How does a small protein grip a surface where greasy side chains lie among acidic ones? It has to cover the nonpolar patches without stranding charges away from water, and find partners for exposed backbone. This site, on an outer membrane beta-barrel domain-containing protein from Flavobacteriaceae, poses that problem to a 77-residue minibinder that meets it with helices, a loop and a strand. All structures and binding outcomes here are computed, not measured.

Target sequence: MRKVLLIAVLALFGFSVNAQEGFKIGVLAGLPVGDAADFSSFNLGLDVVYHWGVSDSFGLGVATGFTNTFGKEMTFNDGGSSIAIDAEDVQFLPIAASGRVMVTEELSLGADLGYAVGINEFNDGGFYYRPIIGYNVGEKTELNFSYSGVSLDGGSWSTINLGVLFTL

Starting binder: DLLITLIRAFAAAREASSDPEEVERIFSEILEEYLEYLEEERKRNGSSKEIEKEIKEVKLLLKLLRMPPFPFRIRVQ

Folding the sequences together gives this model.
């Protein structure tokens, strides 16, 4: 009787779980690449996502959050004197359409596409794109790897990131 | 070194100016002219470690000034 009760409880608890659906929150950490690597050391972020389960294997929704890429020191020398320039942090608030497709029971491919609002002074933001590979651990946790890009006047701002999303 | 002197002059001018964005624009124009000079010197006299380093540093400064304007601070050491 104990095993039947456990099965019934798990069935009742799990009956509406869709790995691609729900409200999700997470964190990410990463490294600047390309032009961003000249001025910055590492990236930290917060993910806030909601997905609708379009099908059992496809979720579509919206994503927002916040990222901070930490500025670094650039040094200029001539053997007798030196000057350092400290780049300030670069901060974005992305607002994007977000999608995930399950390619296996655990593995997903996805992307976030939209606009990154610039938060720090004089940062106008730009077009935001984030291809994502995800790996589901249980029913409520996604580990992910992503490339984030923001198209800016005069260049691009790109990071590679490892993250975790929790379905609430 | 001319580049370090230019950076010091820029830092002082920006700090003293009521319009720091205009000082940044002027510095960008100066750096572009200096880059052209360095590239012509490389063409005439060939590449060296010194001229390649200077060209790289000028290009980095121009990139800094031309990327979306992020605040930065300059320290003399």
């Amino acid at each position: 009787m104990r095993k039947v009760l456990l099965i019934a409880v798990l069935a009742l608890f799990g009956f509406s779980v869709n790995a691609q659906e729900g409200f999700k929150i997470g964190v990410l950490a990463g490294l600047p690449v390309g032009d961003a690597a000249d001025f910055s050391s590492f990236n930290l972020g917060l993910d806030v996502v909601y997905h609708w389960g379009v099908s059992d294997s496809f979720g579509l929704g919206v994503a927002t959050g916040f990222t901070n890429t930490f500025g670094k020191e650039m040094t200029f020398n001539d053997g007798g004197s030196s000057i350092a320039i400290d780049a300030e942090d670069v901060q974005f608030l992305p607002i994007a359409a977000s999608g995930r497709v399950m390619v296996t029971e655990e593995l997903s491919l996805g992307a976030d596409l939209g606009y990154a609002v610039g938060i720090n002074e004089f940062n106008d933001g730009g077009f935001y794109y984030r291809p994502i590979i995800g790996y589901n651990v249980g029913e409520k946790t996604e580990l992910n790897f992503s490339y984030s890009g923001v198209s800016l006047d005069g260049g691009s701002w790109s990071t590679i990131n490892l993250g975790v999303l929790f379905t609430l | 070194d001319l580049l370090i002197t230019l950076i010091r002059a820029f830092a002082a001018a920006r700090e003293a100016s009521s319009d720091p964005e205009e000082v940044e624009r002027i510095f960008s124009e100066i750096l572009e002219e200096y880059l052209e000079y360095l590239e012509e010197e490389r063409k005439r006299n060939g590449s060296s470690k010194e001229i390649e380093k200077e060209i790289k540093e000028v290009k980095l400064l121009l990139k800094l000034l031309r990327m979306p304007p992020f605040p930065f601070r300059i320290r003399v050491q």

## Positions 8 and 70

Where does swapping binder arginine 8 to tyrosine and phenylalanine 70 to methionine leave the design? On par with the start, by prediction. In the first helix, Tyr8 still rests on target Ile83 but loses arginine's hydrogen bond to Ser81. In the loop, Met70 keeps target Val90 and Trp157 and adds Phe39 and Ala87. Gains and losses may cancel, and neither swap is kept.

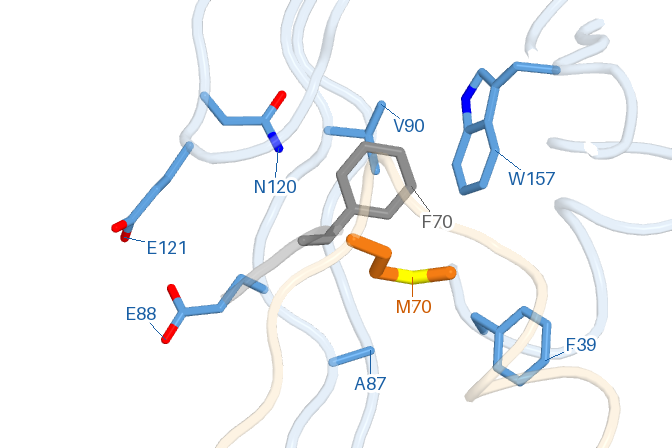
Phenylalanine 70 (gray) to methionine (orange), with target residues including Phe39, Val90 and Trp157 in blue. Dashes in these pictures mark polar contacts in a single prediction; the text goes by what most predictions agree on, which may be fewer bonds.

## Positions 4, 64 and 69

Is swapping isoleucine 4 to leucine, leucine 64 to methionine and proline 69 to isoleucine likely to harm binding? No, it is predicted to help. Leu4 trades target Ser81 for the greasier Phe76. Met64, in the third helix, keeps target Phe39 and Ile85 but leaves Met74. Loop residue 69 moves from target Phe122 to Val90, Asn123, Leu152 and Trp157, and its backbone hydrogen-bonds to Asn120. Broader nonpolar burial may explain the shared gain. All three swaps enter the working design.

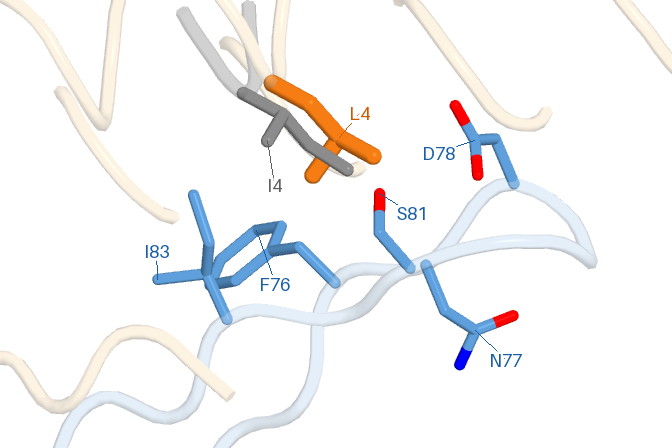
Isoleucine 4 to leucine, near target Phe76, Ser81 and Ile83.

## Positions 4 and 61

Does swapping leucine 4 to glutamine and leucine 61 to isoleucine weaken binding? Yes, the prediction says it does. Gln4 hydrogen-bonds to target Ser81 and the Phe76 backbone but no longer packs against Phe76, while helix residue 61 touches that ring either way. Binder Pro71 also loses its backbone bond to target Glu88. The new polar bonds may not repay the lost nonpolar cover, and both swaps are dropped.

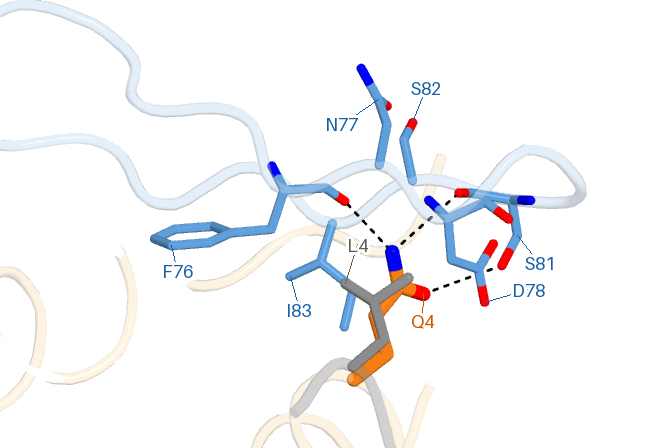
Leucine 4 to glutamine, near target Phe76, Ser81 and Ile83.

## Positions 64 and 73

True or false: swapping methionine 64 to tyrosine and arginine 73 to histidine leaves binding about equal? False; the variant is predicted to bind worse. Tyr64 adds target Met74 to its contacts, but His73, in the strand, gives up arginine's salt bridge to target Glu88 and backbone bond to Asp86. Binder Pro71 and Phe72 lose contacts too. The strand seems to loosen, though either swap could be responsible. Neither stays.

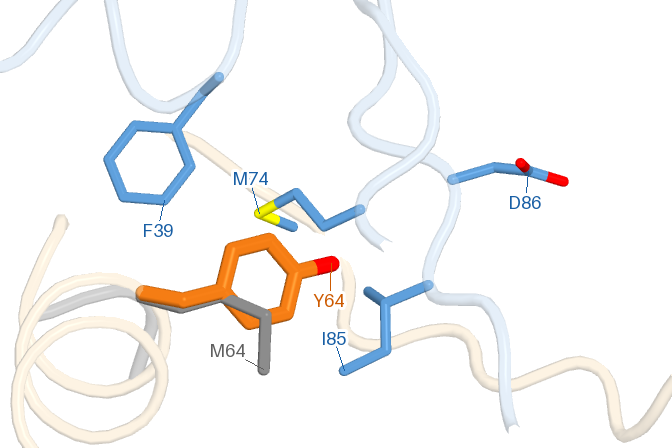
Methionine 64 to tyrosine, near target Phe39, Met74 and Ile85.

## Position 1

What is the call on aspartate 1 to asparagine: keep, cut or indifferent? Indifferent; predicted binding is flat. The neutral amide removes a like-charge pairing with target Asp78 while still touching it. At the chain's tip, water may already soften that repulsion. The working design retains Asp1.

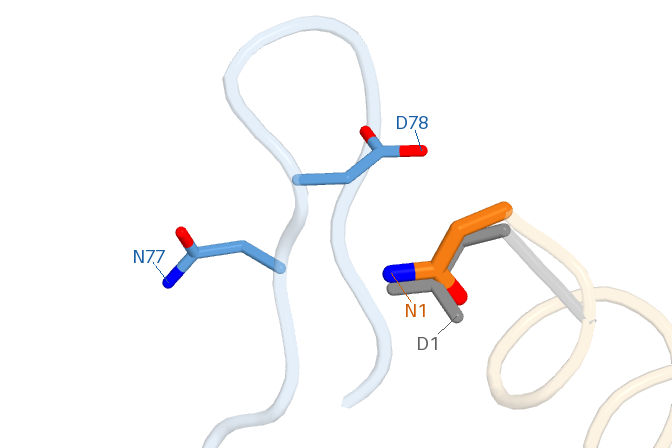
Aspartate 1 to asparagine, beside target Asn77 and Asp78.

## Positions 57 and 70

Where does swapping glutamate 57 to aspartate and phenylalanine 70 to tyrosine land? Level with the working design, as modelled. Helix residue 57 still meets target Phe76 despite being shorter. Tyr70 leaves target Phe39, Ala87, Val90 and Trp157 and only grazes Glu88. The contacts do not explain why that costs so little. Neither swap is adopted.

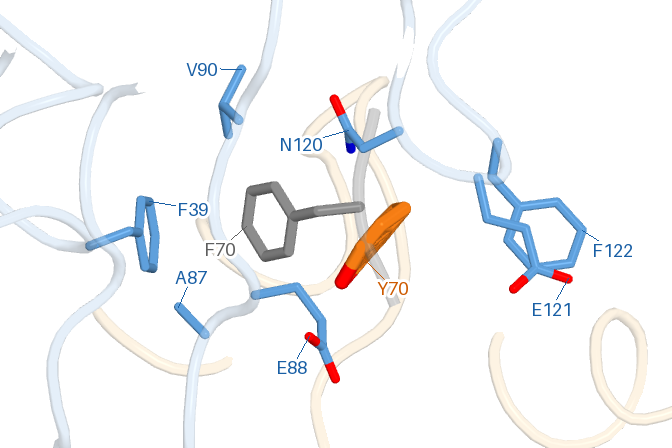
Phenylalanine 70 to tyrosine, near target Phe39, Glu88 and Val90.

## Position 72

Is phenylalanine 72 to tyrosine likely to be harmful? No, it brings a large predicted improvement. This strand residue lies against target Ile85 before and after, so the contacts leave the gain unexplained. The added hydroxyl might suit a partly exposed ring edge or steady the binder's fold. Tyr72 joins the working design.

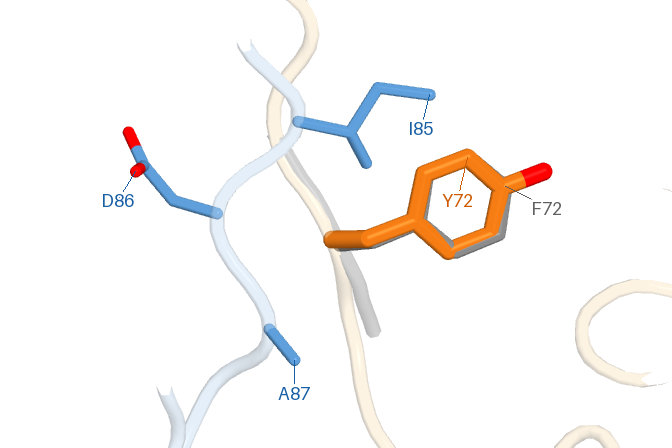
Phenylalanine 72 to tyrosine, beside target Ile85, Asp86 and Ala87.

## Position 71

Does proline 71 to alanine weaken binding? No, it is predicted to strengthen it. Sitting just before the strand, Ala71 preserves the backbone bond to target Glu88 and the packing on Glu88 and Phe122, but no longer touches Glu121. Removing proline's ring may let the backbone settle more comfortably. Ala71 is carried forward.

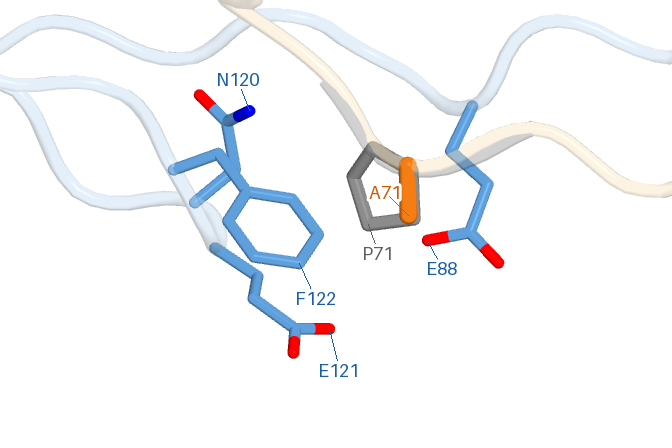
Proline 71 to alanine, near target Glu88, Glu121 and Phe122.

## Positions 61 and 68

True or false: the variant swapping leucine 61 to isoleucine and proline 68 to glycine binds about as well as the working design? False; it is expected to bind better. Residue 61 stays on target Phe76, and loop residue 68 only brushes Phe122 in either form. Nearby, binder Met67 actually loses touch with target Leu152 and Gly155. Contacts offer no explanation, though glycine may ease the turn out of the helix. Both swaps are kept.

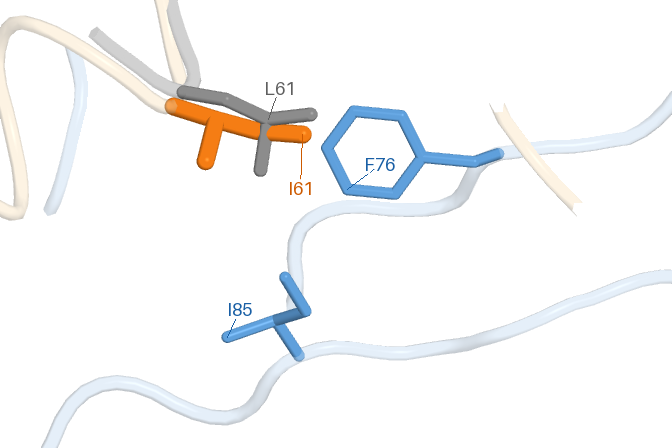
Leucine 61 to isoleucine, near target Phe76 and Ile85.

## Position 69

Keep, cut or indifferent on isoleucine 69 to proline? Indifferent; computed binding holds steady. Proline now occupies the same patch of target Val90, Asn123, Leu152 and Trp157, with the same backbone bond to Asn120. The starting proline sat elsewhere, so the loop's placement seems to matter more than which of these side chains it carries. Ile69 remains.

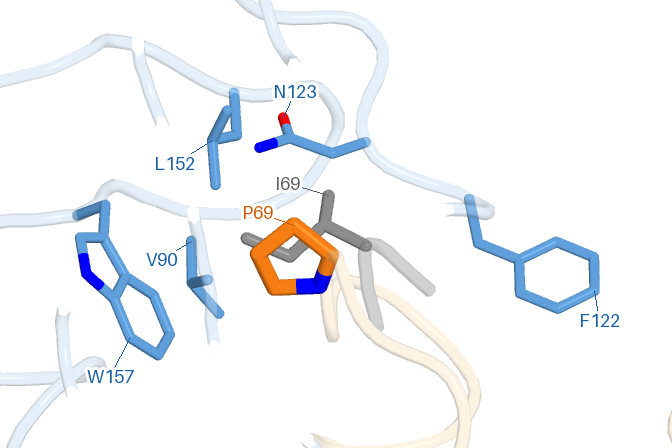
Isoleucine 69 to proline, near target Val90, Leu152 and Trp157.

## Position 57

Where does glutamate 57 to aspartate land on its own? About even with the working design in predicted binding. Both acids touch target Phe76 and neither forms a salt bridge with the target, so the extra carbon apparently adds little. Glu57 stays.

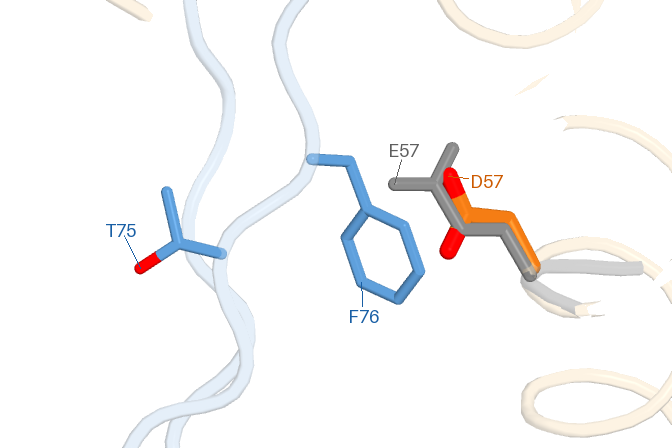
Glutamate 57 to aspartate, beside target Thr75 and Phe76.

## Positions 8 and 71

Is swapping arginine 8 to serine and alanine 71 to isoleucine likely to be harmful? Yes, predicted binding falls sharply. Ser8 loses arginine's hold on target Ser81 and Ile83, and binder Leu4 slips off target Phe76 and Asn77, suggesting a shifted helix. Ile71 keeps the backbone bond to target Glu88 but touches Glu121, as proline did. Lost cover on Ile83, which tyrosine at 8 preserved, or crowding at 71 could be to blame. Both swaps are discarded.

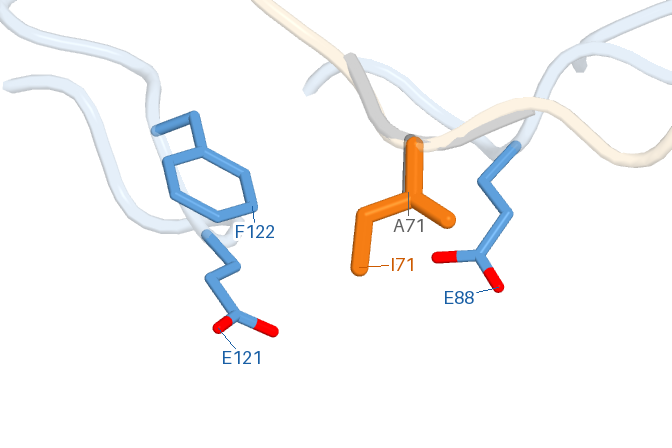
Alanine 71 to isoleucine, near target Glu88, Glu121 and Phe122.

## Position 61

Does isoleucine 61 to leucine weaken binding? No, it looks unaffected in the prediction. Either isomer offers target Phe76 a similar nonpolar surface. This points to Gly68 as the likelier source of the earlier paired gain, and to Gln4 as the likelier cause of the earlier paired loss. The working design keeps Ile61.

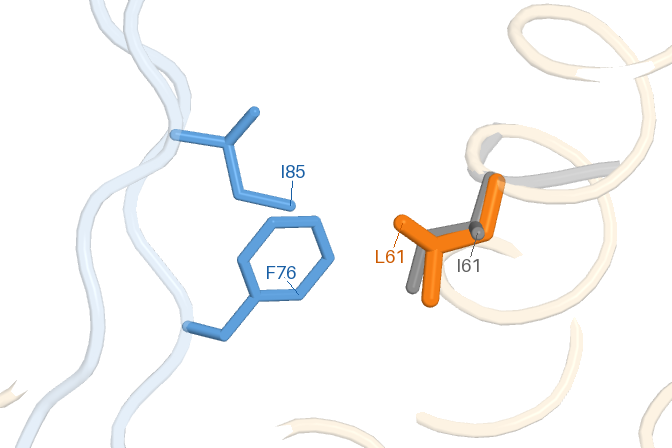
Isoleucine 61 to leucine, near target Phe76 and Ile85.

## Position 74

True or false: isoleucine 74 to tryptophan leaves binding about the same? False; the variant is predicted to bind far worse. Isoleucine in this strand position only skims target Ile83, Ala84 and Ile85, whereas tryptophan presses on both isoleucines. More contact does not explain a loss, but the bulky ring may strain the strand or the binder's own packing. Ile74 stays.

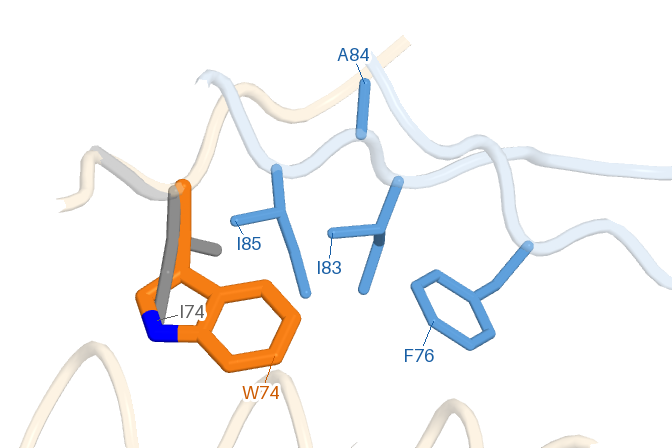
Isoleucine 74 to tryptophan, near target Ile83, Ala84 and Ile85.

## Position 57 again

What is the call on glutamate 57 to serine? Indifferent; modelled binding is level. Small, uncharged serine still touches target Phe76, so neither length nor charge appears important here. The swap is not adopted.

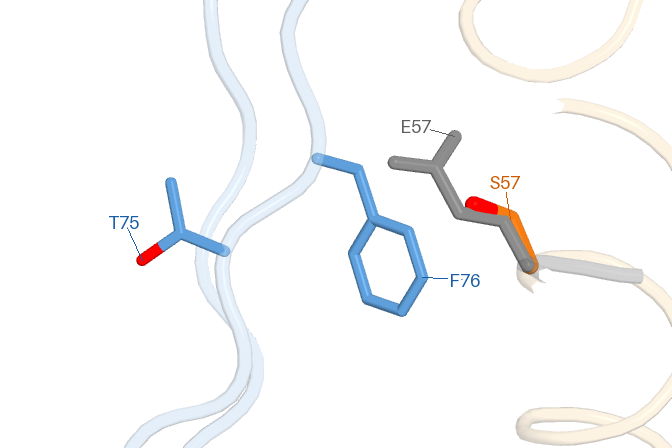
Glutamate 57 to serine, beside target Thr75 and Phe76.

## Position 4

Where does leucine 4 to valine land? On par with the working design, by prediction. Valine reaches the same target residues, Phe76, Asn77, Asp78 and Ile83, although binder Lys53 loses its bond to the Asn77 backbone. A smaller nonpolar side chain seems sufficient. Leu4 is retained.

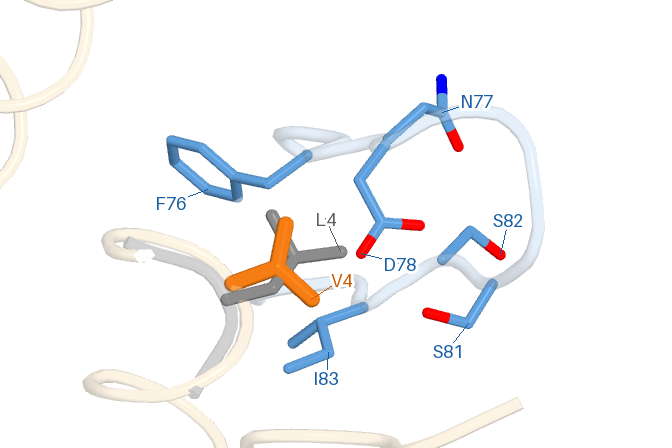
Leucine 4 to valine, near target Phe76, Asp78 and Ile83.

## The resulting design

The best design overall carries Leu4, Ile61, Met64, Gly68, Ile69, Ala71 and Tyr72. It is predicted to bind far better than the start, with a confidently modelled interface.

Final binder: DLLLTLIRAFAAAREASSDPEEVERIFSEILEEYLEYLEEERKRNGSSKEIEKEIKEVKLILKMLRMGIFAYRIRVQ

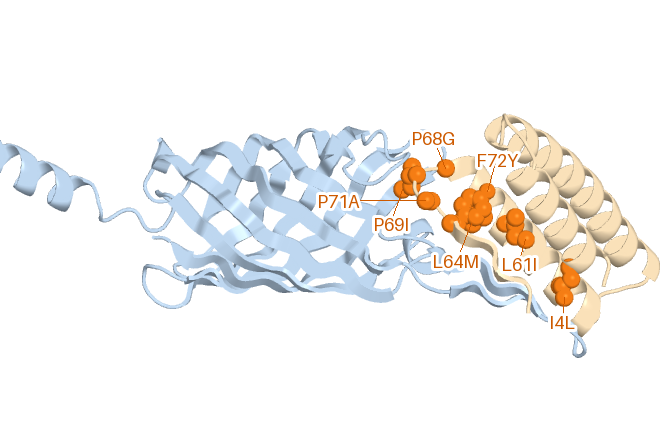
The final complex, with the target pale blue, the binder pale orange and side chains that differ from the start as orange spheres.

So what does this target want? The predictions favor nonpolar cover for its greasy patches. Binder Leu4 (or valine), Ile7 and Ile61 (or leucine) meet target Phe76, while Leu4, Ile7 and the long Arg8 cover Ile83. Binder Leu60, Met64 and Met67 gather around target Phe39, and isoleucine or proline at 69 lies on Val90, Leu152 and Trp157.

They also favor a binder strand paired with the target's backbone, joining binder 71, 73, 75 and 77 to target Glu88, Asp86, Ala84 and Ser82. The best-supported choices here are tyrosine at 72 and alanine at 71, probably with glycine at 68. Positive side chains answer the acids in the model, with binder Lys63 bridging target Asp35 and Asp38, and binder Arg75 bridging target Glu73 and Asp86, though no trial varies them. Binder positions 1 and 57 look tolerant.

The predictions argue against tryptophan at 74 and probably glutamine at 4. They also disfavor serine at 8 combined with isoleucine at 71, and tyrosine at 64 combined with histidine at 73.